A binder for this site has to cover a nonpolar, partly aromatic stretch of helical surface while accommodating the arginines and acidic groups that border it. The target is a TtsA-like glycoside hydrolase family 108 domain-containing protein from Cyanophyceae, and the binder is a 75-residue miniprotein with three helices.

Target sequence: MTATTSTTNFERAQAFTQQWEGGFVDHPSDPGGRTNFGITQSTYNHWRRQKSLPQQDVLRIQPQEVKWIYWENYWIPAKCPEMVLPLAVAHFDTSVNFGVGGATKFLQSVLGVGVDGIWGPITQGAFEKANTRETAQAIVESRIRYRYQRVAQAPSQRVFLQDG

Starting binder sequence: RRRRRIRRRARRILRRAVRLARRFARLFGDDDDDDDAEDMLALLVILILDQRVRRSRDPEEAEELYALFKAIVRR

Here is the predicted structure of the unmutated complex.
């Protein structure tokens, strides 16, 4: 404890996932609209309101606000503080990419319990027995398989691929 | 020809993923445990490959990346 640096598992996981979220974007075709550090204006509006702060353009979001939002909206609700580092990294990344509910579904599938995206007692009990790096790997395998299956099941793309 | 070009690109993507994963594995191990860093390397590589599969617009490239992923996981 006292011999370690101040870098937390959250900071490590967030630094990795931040690689994919990028900085400020404001594309008309982007479903999220104005987004900075992976945080939409709508999410930032909600967070500022919950903290009783005036509304602010997400372009002006501060680094500490980014950390608090990721902590409050992903790290904590996704139960990452209870996880060993490999699992916390994989599950946190999945939560940011698919939502906490979506990430919970991937984990439940790997754990072999009911897949409903709701972290209840059955999920908690199974998680406690499988809080391991191997579970983290299985989650990522499931994510990749999911993406590949969606491409293979796209009718318009399947037709063009078969013609080629 | 085209398939050979796709395989070559997929291997290039893997090499870049390994380099990036090593950067983060070192960051994860700075605190007090190099064994944690080594355990994390393979996981980080497959996470990075997942992001590249997500962004691939070419089904054959995605298939080659998935094949590389399966080869890594087998270890």
């Amino acid at each position: 404890m006292t011999a370690t640096t101040s870098t937390t598992n959250f900071e490590r996981a967030q630094a990795f996932t931040q690689q994919w979220e990028g900085g400020f974007v404001d594309h008309p075709s982007d479903p999220g609209g104005r987004t900075n550090f992976g945080i939409t204006q709508s999410t930032y509006n909600h967070w500022r309101r919950q903290k009783s702060l005036p509304q602010q353009d997400v372009l002006r979001i501060q680094p500490q606000e980014v950390k608090w939002i990721y902590w409050e909206n992903y790290w904590i609700p996704a139960k990452c503080p209870e996880m060993v580092l490999p699992l916390a990294v994989a599950h946190f990344d999945t939560s940011v990419n698919f939502g906490v509910g979506g990430a919970t579904k991937f984990l439940q599938s790997v754990l072999g319990v009911g897949v409903d995206g709701i972290w209840g007692p059955i999920t908690q009990g199974a998680f406690e027995k499988a809080n391991t790096r191997e579970t983290a790997q299985a989650i990522v395998e499931s994510r990749i398989r999911y993406r590949y299956q969606r491409v293979a099941q796209a009718p318009s793309q399947r037709v063009f691929l078969q013609d080629g | 020809r085209r398939r050979r070009r796709i395989r070559r690109r997929a291997r290039r993507i893997l090499r870049r993923a390994v380099r990036l994963a090593r950067r983060f594995a070192r960051l994860f191990g700075d605190d007090d445990d190099d064994d944690d860093a080594e355990d994390m390397l393979a996981l980080l590589v497959i996470l990075i490959l997942d992001q590249r599969v997500r962004r691939s617009r070419d089904p054959e490239e995605a298939e080659e990346l998935y094949a590389l992923f399966k080869a890594i996981v087998r270890r």

Every structure and change in binding described here comes from a computational model that assesses predicted interfaces, and none is measured. Each trial mutates the parent, meaning the best design so far. Mutations are always in the binder, and the residues they contact belong to the target.

Trial 1 makes Leu47Ile/Arg54Lys in helix 2. Leu47 touches the target's Phe16, Ala90, Asp93 and Val140, while Arg54 lies against the like-charged Arg147. The variant is predicted to bind better and becomes the parent. Ile47 keeps the nonpolar contacts but leaves Asp93, Lys54 hydrogen-bonds to Asn97, and the binder's Phe28 gains a backbone hydrogen bond to Arg12. Either a better nonpolar fit or the new polar contacts could be responsible.

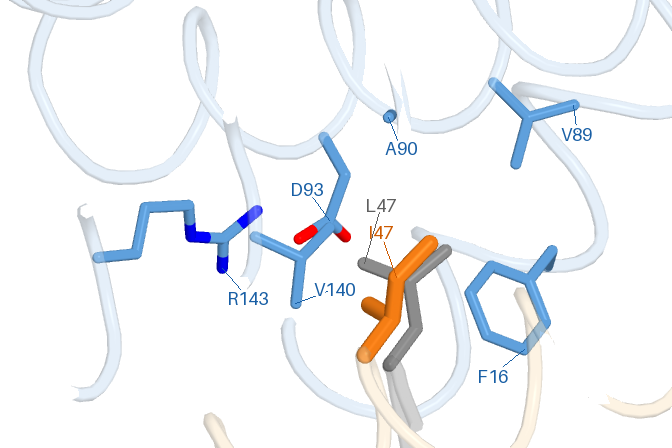
Leu47Ile, with the old side chain in gray, the new one in orange, and target residues including Phe16, Ala90, Asp93 and Val140 in blue. Here and below, any dashes link polar atoms that lie close in one sampled model; a bond that most other predictions lack is treated as absent in the text.

Trial 2 introduces Lys54Arg/Ser56Tyr. Lys54 contacts Asn97 and Arg147, and Ser56, in a loop, grazes Val151. The design scores below the parent and is dropped. Arg54 keeps the Asn97 hydrogen bond but brings its charge close to Arg147, while Tyr56 finds no stable partner. Repulsion or an ill-suited loop residue may explain the loss.

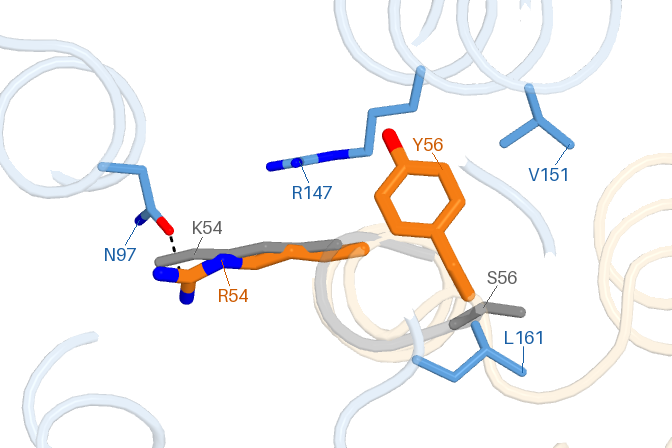
Lys54Arg/Ser56Tyr with target Asn97, Arg147 and Val151.

In trial 3, Ile48Phe/Ala62Met enlarges a helix 2 residue that meets Phe16 and Trp20 and a helix 3 residue that meets Val151. The modelled interface deteriorates. Phe48 touches only Trp20, and Met62 gains no new partner. The ring may fit the target's aromatic pair less well than isoleucine does, although methionine could share the cost.

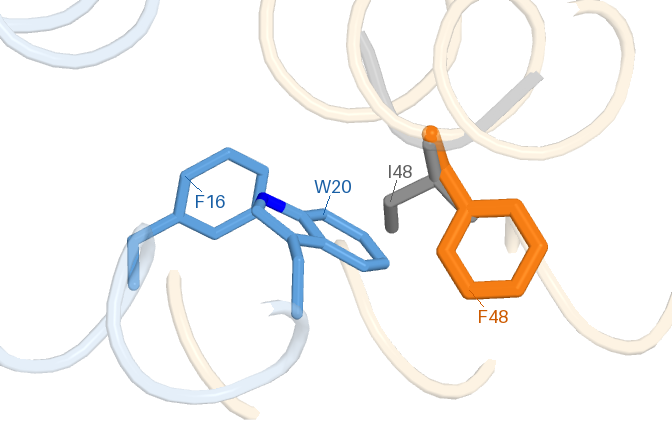
Ile48Phe beside target Phe16 and Trp20.

Trial 4 combines Phe28Asn/Ile47Phe. Phe28, in helix 1, lies against Arg12 and bonds to it through the backbone, and Ile47 sits among Phe16, Ala90 and Val140. The variant scores far below the parent. It cannot be placed reliably on the target, so its contacts are unknown. Crowding at 47 and loss of the aromatic surface at 28 are both plausible causes.

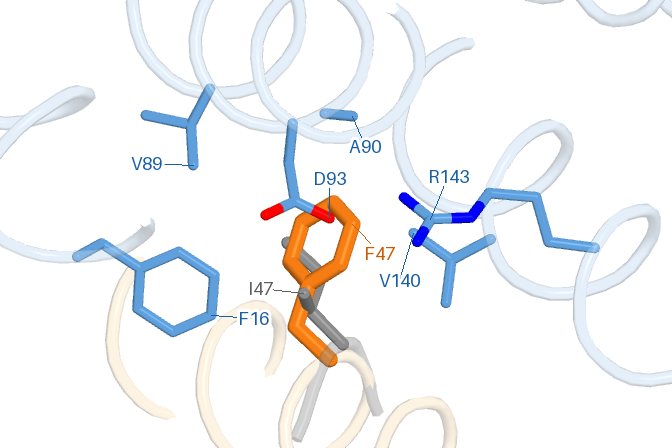
Ile47Phe with target Phe16, Val89, Ala90 and Val140.

Trial 5 places Pro59Leu/Phe69Leu in helix 3. Pro59 brushes Val151 and Ala152, and Phe69 covers Val140, Glu141 and Ile144. Predicted binding is weaker. Leu59 remains peripheral, Leu69 retains only Ile144, and the binder's Val73 loses Gln137. Leucine probably covers less than the ring at 69, though removing proline may also matter.

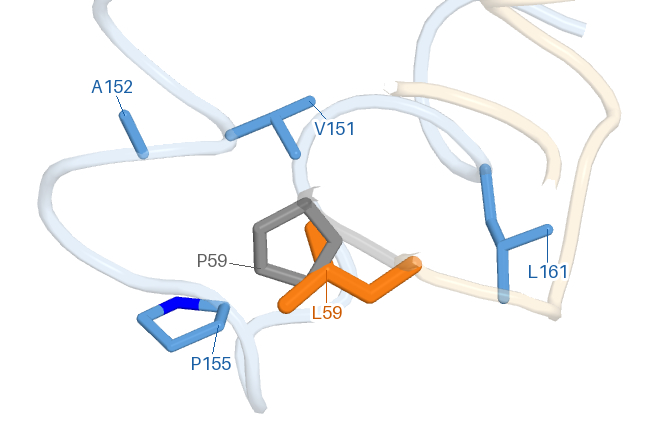
Pro59Leu near target Val151, Ala152 and Pro155.

Trial 6 tests Leu20Ile/Val53Ile. The binder's Leu20, in helix 1, only skims the target's Gln19 and Trp20, while Val53, in helix 2, touches Arg147. The modelled interface improves, and both mutations pass into the parent. Ile20 has no persistent contact, but Ile53 reaches Ile144 and Val151 as well as Arg147. Its extra carbon probably fills nonpolar space, although the mutation is not tested alone. Elsewhere, the binder's Ile46 and Val73 lose Gln137.

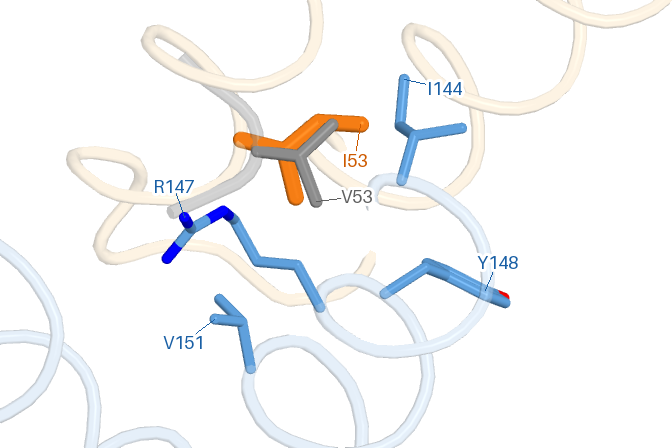
Val53Ile among target Ile144, Arg147, Tyr148 and Val151.

Trial 7 makes Asp39Glu/Tyr66Phe. Asp39, in helix 2, touches Arg133, and Tyr66, in helix 3, lies along Arg145 and Tyr148. The design scores level with the parent, which is retained. Glu39 forms a salt bridge with Arg133 and Phe66 adds Ile144, without net benefit. The salt bridge may do little more than replace interactions with water, and the tyrosine hydroxyl appears dispensable.

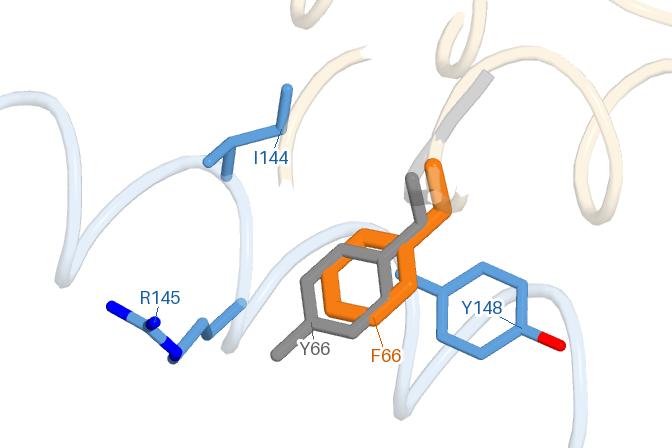
Tyr66Phe against target Ile144, Arg145 and Tyr148.

In trial 8, Ser56Tyr/Pro59Asp replaces a serine that now grazes Arg158 and a proline resting on Pro155. The variant is predicted to bind far more weakly. Tyr56 again lacks a stable partner, Asp59 meets Val151 instead of Pro155, and the binder's Ile53 loses Ile144. A carboxylate suits this nonpolar edge poorly, and the two mutations may also reshape the turn into helix 3.

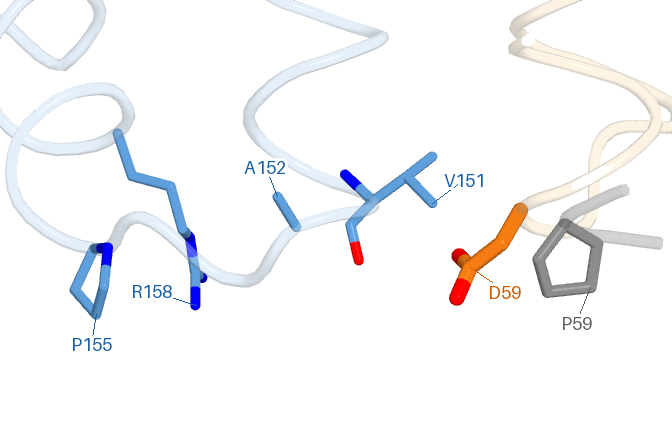
Pro59Asp with target Val151, Pro155 and Arg158.

Trial 9 introduces Leu27Asn/Ile47Ala. Leu27, in helix 1, has only glancing contact with Arg12, whereas Ile47 meets Phe16, Ala90 and Val140. Predicted binding is essentially unchanged, and neither mutation is kept. Ala47 retains only Phe16, and the binder's Leu43 and Gln51 also lose contacts. However, Asn27 makes a backbone hydrogen bond to Arg12, and the binder's Ile46 gains Glu141 and Ile144. These gains may offset the smaller side chain.

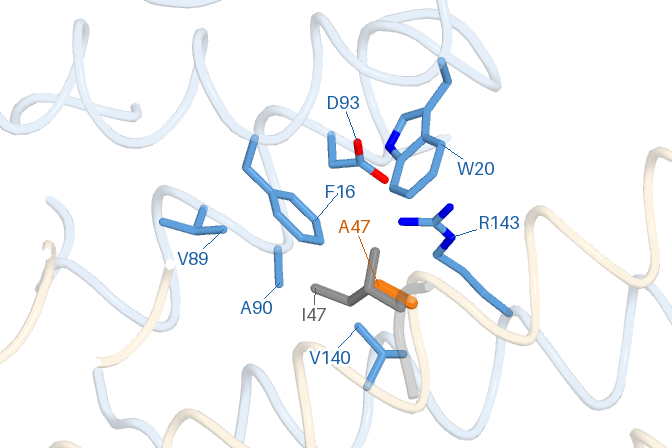
Ile47Ala with target Phe16, Ala90 and Val140.

Trial 10 removes charges with Asp39Ala/Lys54Gln. Asp39 touches Arg133, while Lys54 bonds to Asn97, contacts Leu161 and Gln162, and in this parent holds its charge near Arg147. The design scores about the same, so the parent stands. Ala39 still touches Arg133, and Gln54 keeps Asn97 and Arg147 but loses Leu161 and Gln162. Neither charge seems essential, and relief of repulsion may balance the lost packing.

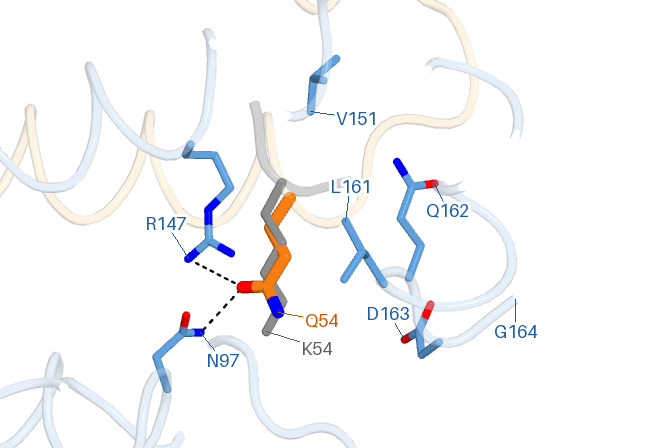
Lys54Gln with target Asn97, Arg147, Leu161 and Gln162.

Trial 11 pairs Phe24Met/Lys54Tyr. Phe24, in helix 1, covers Ala15, Phe16 and Gln19, and Lys54 supplies a hydrogen bond to Asn97. This variant is predicted to bind worse. Met24 keeps the same neighbours, but Tyr54 touches only Arg147, and the binder's Ile53 loses Ile144 and Arg147. The tyrosine may disturb local packing, while methionine lacks the flat face of a ring.

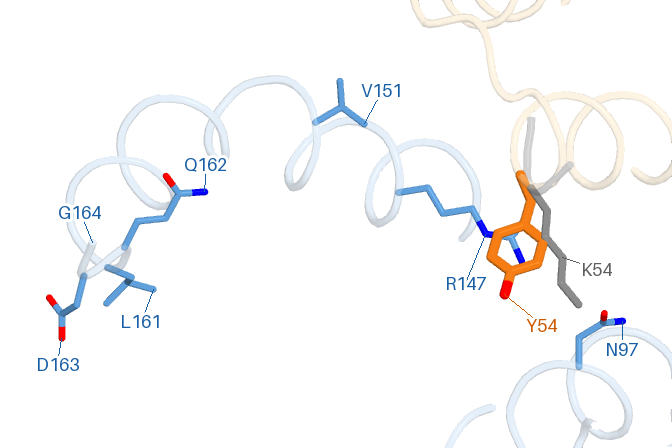
Lys54Tyr with target Asn97, Arg147, Val151 and Leu161.

In trial 12, Phe24Leu/Ile48Val shrinks Phe24, which spans Ala15, Phe16 and Gln19, and Ile48, which meets Phe16 and Trp20. The modelled interface deteriorates sharply. Leu24 exchanges Ala15 for Trp20, Val48 keeps its partners, and the binder's Val73 loses Glu141. These shifts alone do not explain so large a loss, but trimming both side chains may loosen the packing around Phe16.

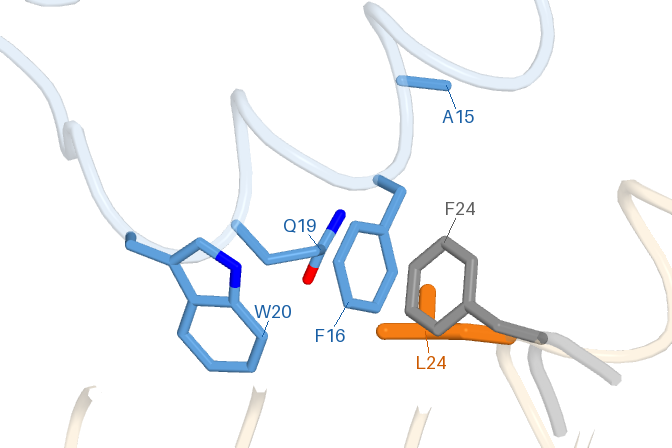
Phe24Leu with target Ala15, Phe16, Gln19 and Trp20.

Trial 13 tests Gln51Val/Arg57Trp. Gln51, in helix 2, touches Trp20 and hydrogen-bonds to Asp93, while the loop residue Arg57 brushes Arg158. Predicted binding holds steady, and the parent is kept. Val51 retains Trp20 without the hydrogen bond, and Trp57 makes no lasting contact. The bond to Asp93 therefore appears dispensable in this combination.

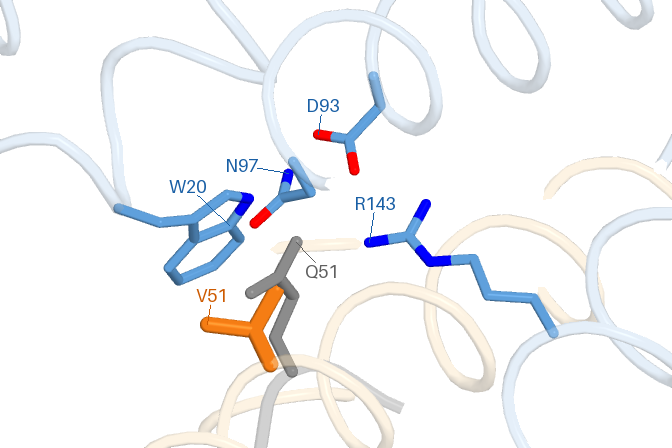
Gln51Val with target Trp20, Asp93 and Asn97.

Trial 14 makes Ala62Trp/Glu63Ile in helix 3, where Ala62 skims Tyr148 and Glu63 lies against it. The variant scores below the parent. Trp62 reaches Tyr148 and Val151, but Ile63 has no stable partner and the binder's Ile53 loses Ile144. The bulky indole may displace neighbouring contacts as it makes its own.

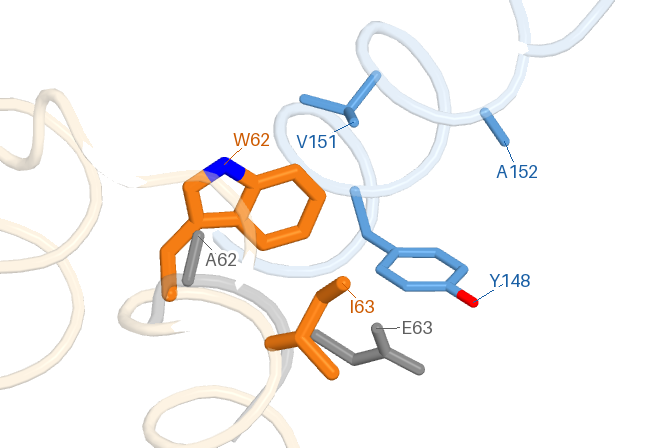
Ala62Trp/Glu63Ile near target Tyr148, Val151 and Ala152.

Trial 15 introduces Ile46Leu/Val73Leu. Ile46, in helix 2, touches Val140, and Val73, in helix 3, touches Glu141. The modelled interface is comparable to the parent's, and the mutations are not adopted. Leu46 trades Val140 for Gln137 and Ile144, Leu73 stays with Glu141, and the binder's Ile53 loses Ile144. Packing seems to be redistributed with no net gain.

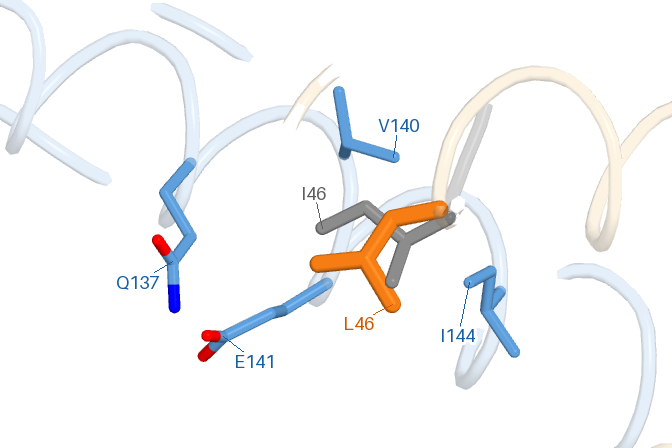
Ile46Leu with target Gln137, Val140 and Ile144.

Trial 16 combines Phe24Ile/Ala62Met. Phe24 contacts Ala15, Phe16 and Gln19, and Ala62 sits at the fringe of Tyr148. The design is predicted to bind more weakly. Ile24 keeps only Phe16, while Met62 touches Val151. Reduced coverage at 24 is a likely cause, but Met62 also appears in the lower-scoring design of trial 3.

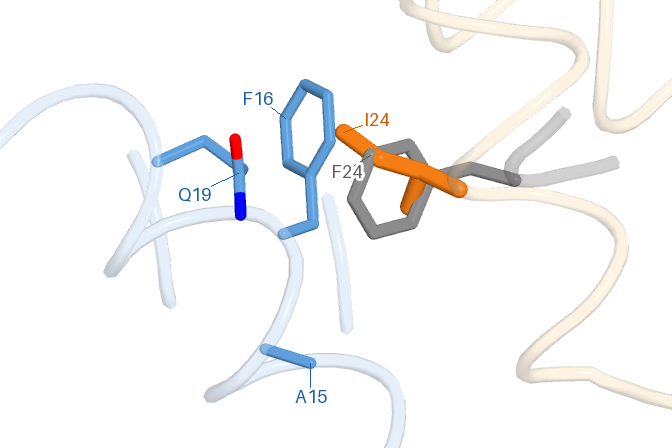
Phe24Ile with target Ala15, Phe16 and Gln19.

Trial 17 tests Gln51Leu/Tyr66Met. Gln51 contacts Trp20 and Asp93, and Tyr66 lies along Arg145 and Tyr148. The variant is predicted to bind worse. Leu51 keeps Trp20 but cannot bond to Asp93, and Met66 retains only Tyr148. Since designs with Val51 or Phe66 score level with the parent, loss of the ring at 66 is the likelier cause, although leucine may fit differently from valine.

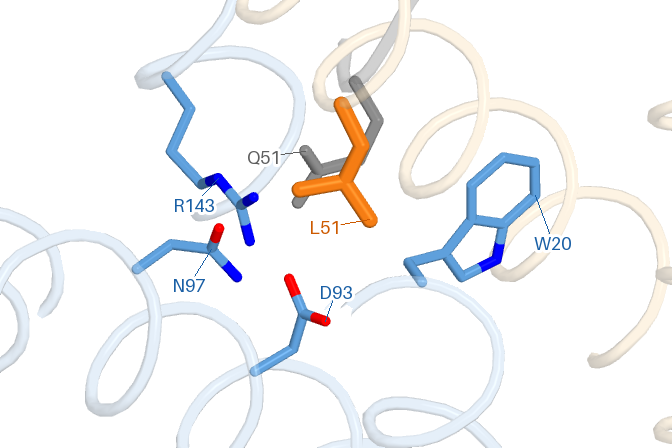
Gln51Leu with target Trp20, Asp93 and Asn97.

The best design overall is that of trial 6, carrying Leu20Ile/Leu47Ile/Val53Ile/Arg54Lys. It is predicted to bind far better than the starting design, and its interface is modelled with confidence.

Final binder sequence: RRRRRIRRRARRILRRAVRIARRFARLFGDDDDDDDAEDMLALLVIIILDQRIKRSRDPEEAEELYALFKAIVRR

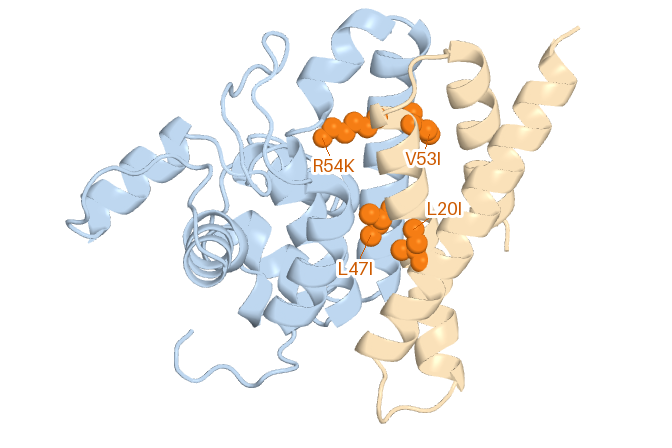
The final complex, with the target in pale blue, the binder in pale orange, and side chains that differ from the start as orange spheres.

For this target, the predictions favor close nonpolar packing around Phe16 and Trp20 and along the helix bearing Val140, Ile144, Tyr148 and Val151. Because mutations come in pairs, individual preferences remain inferences. On the binder, they point to phenylalanine at 24, 28 and 69, an aromatic ring at 66, isoleucine at 48 and 53, and proline at 59. Position 47 suits isoleucine and tolerates alanine in one combination. Position 54 suits lysine or glutamine, both able to bond to the target's Asn97. The binder's Asp50 forms salt bridges with Arg143 and Arg147, and its Met40, Leu43 and Leu44 add nonpolar contacts, but none is varied. Positions 39, 46, 51, 57 and 73 allow some latitude.

The predictions argue against replacing those rings with aliphatic or polar side chains, placing arginine or tyrosine at 54, enlarging Ala62, or introducing aromatic bulk at 47, 48 or 56. They favor modest changes in shape that preserve the surrounding contacts.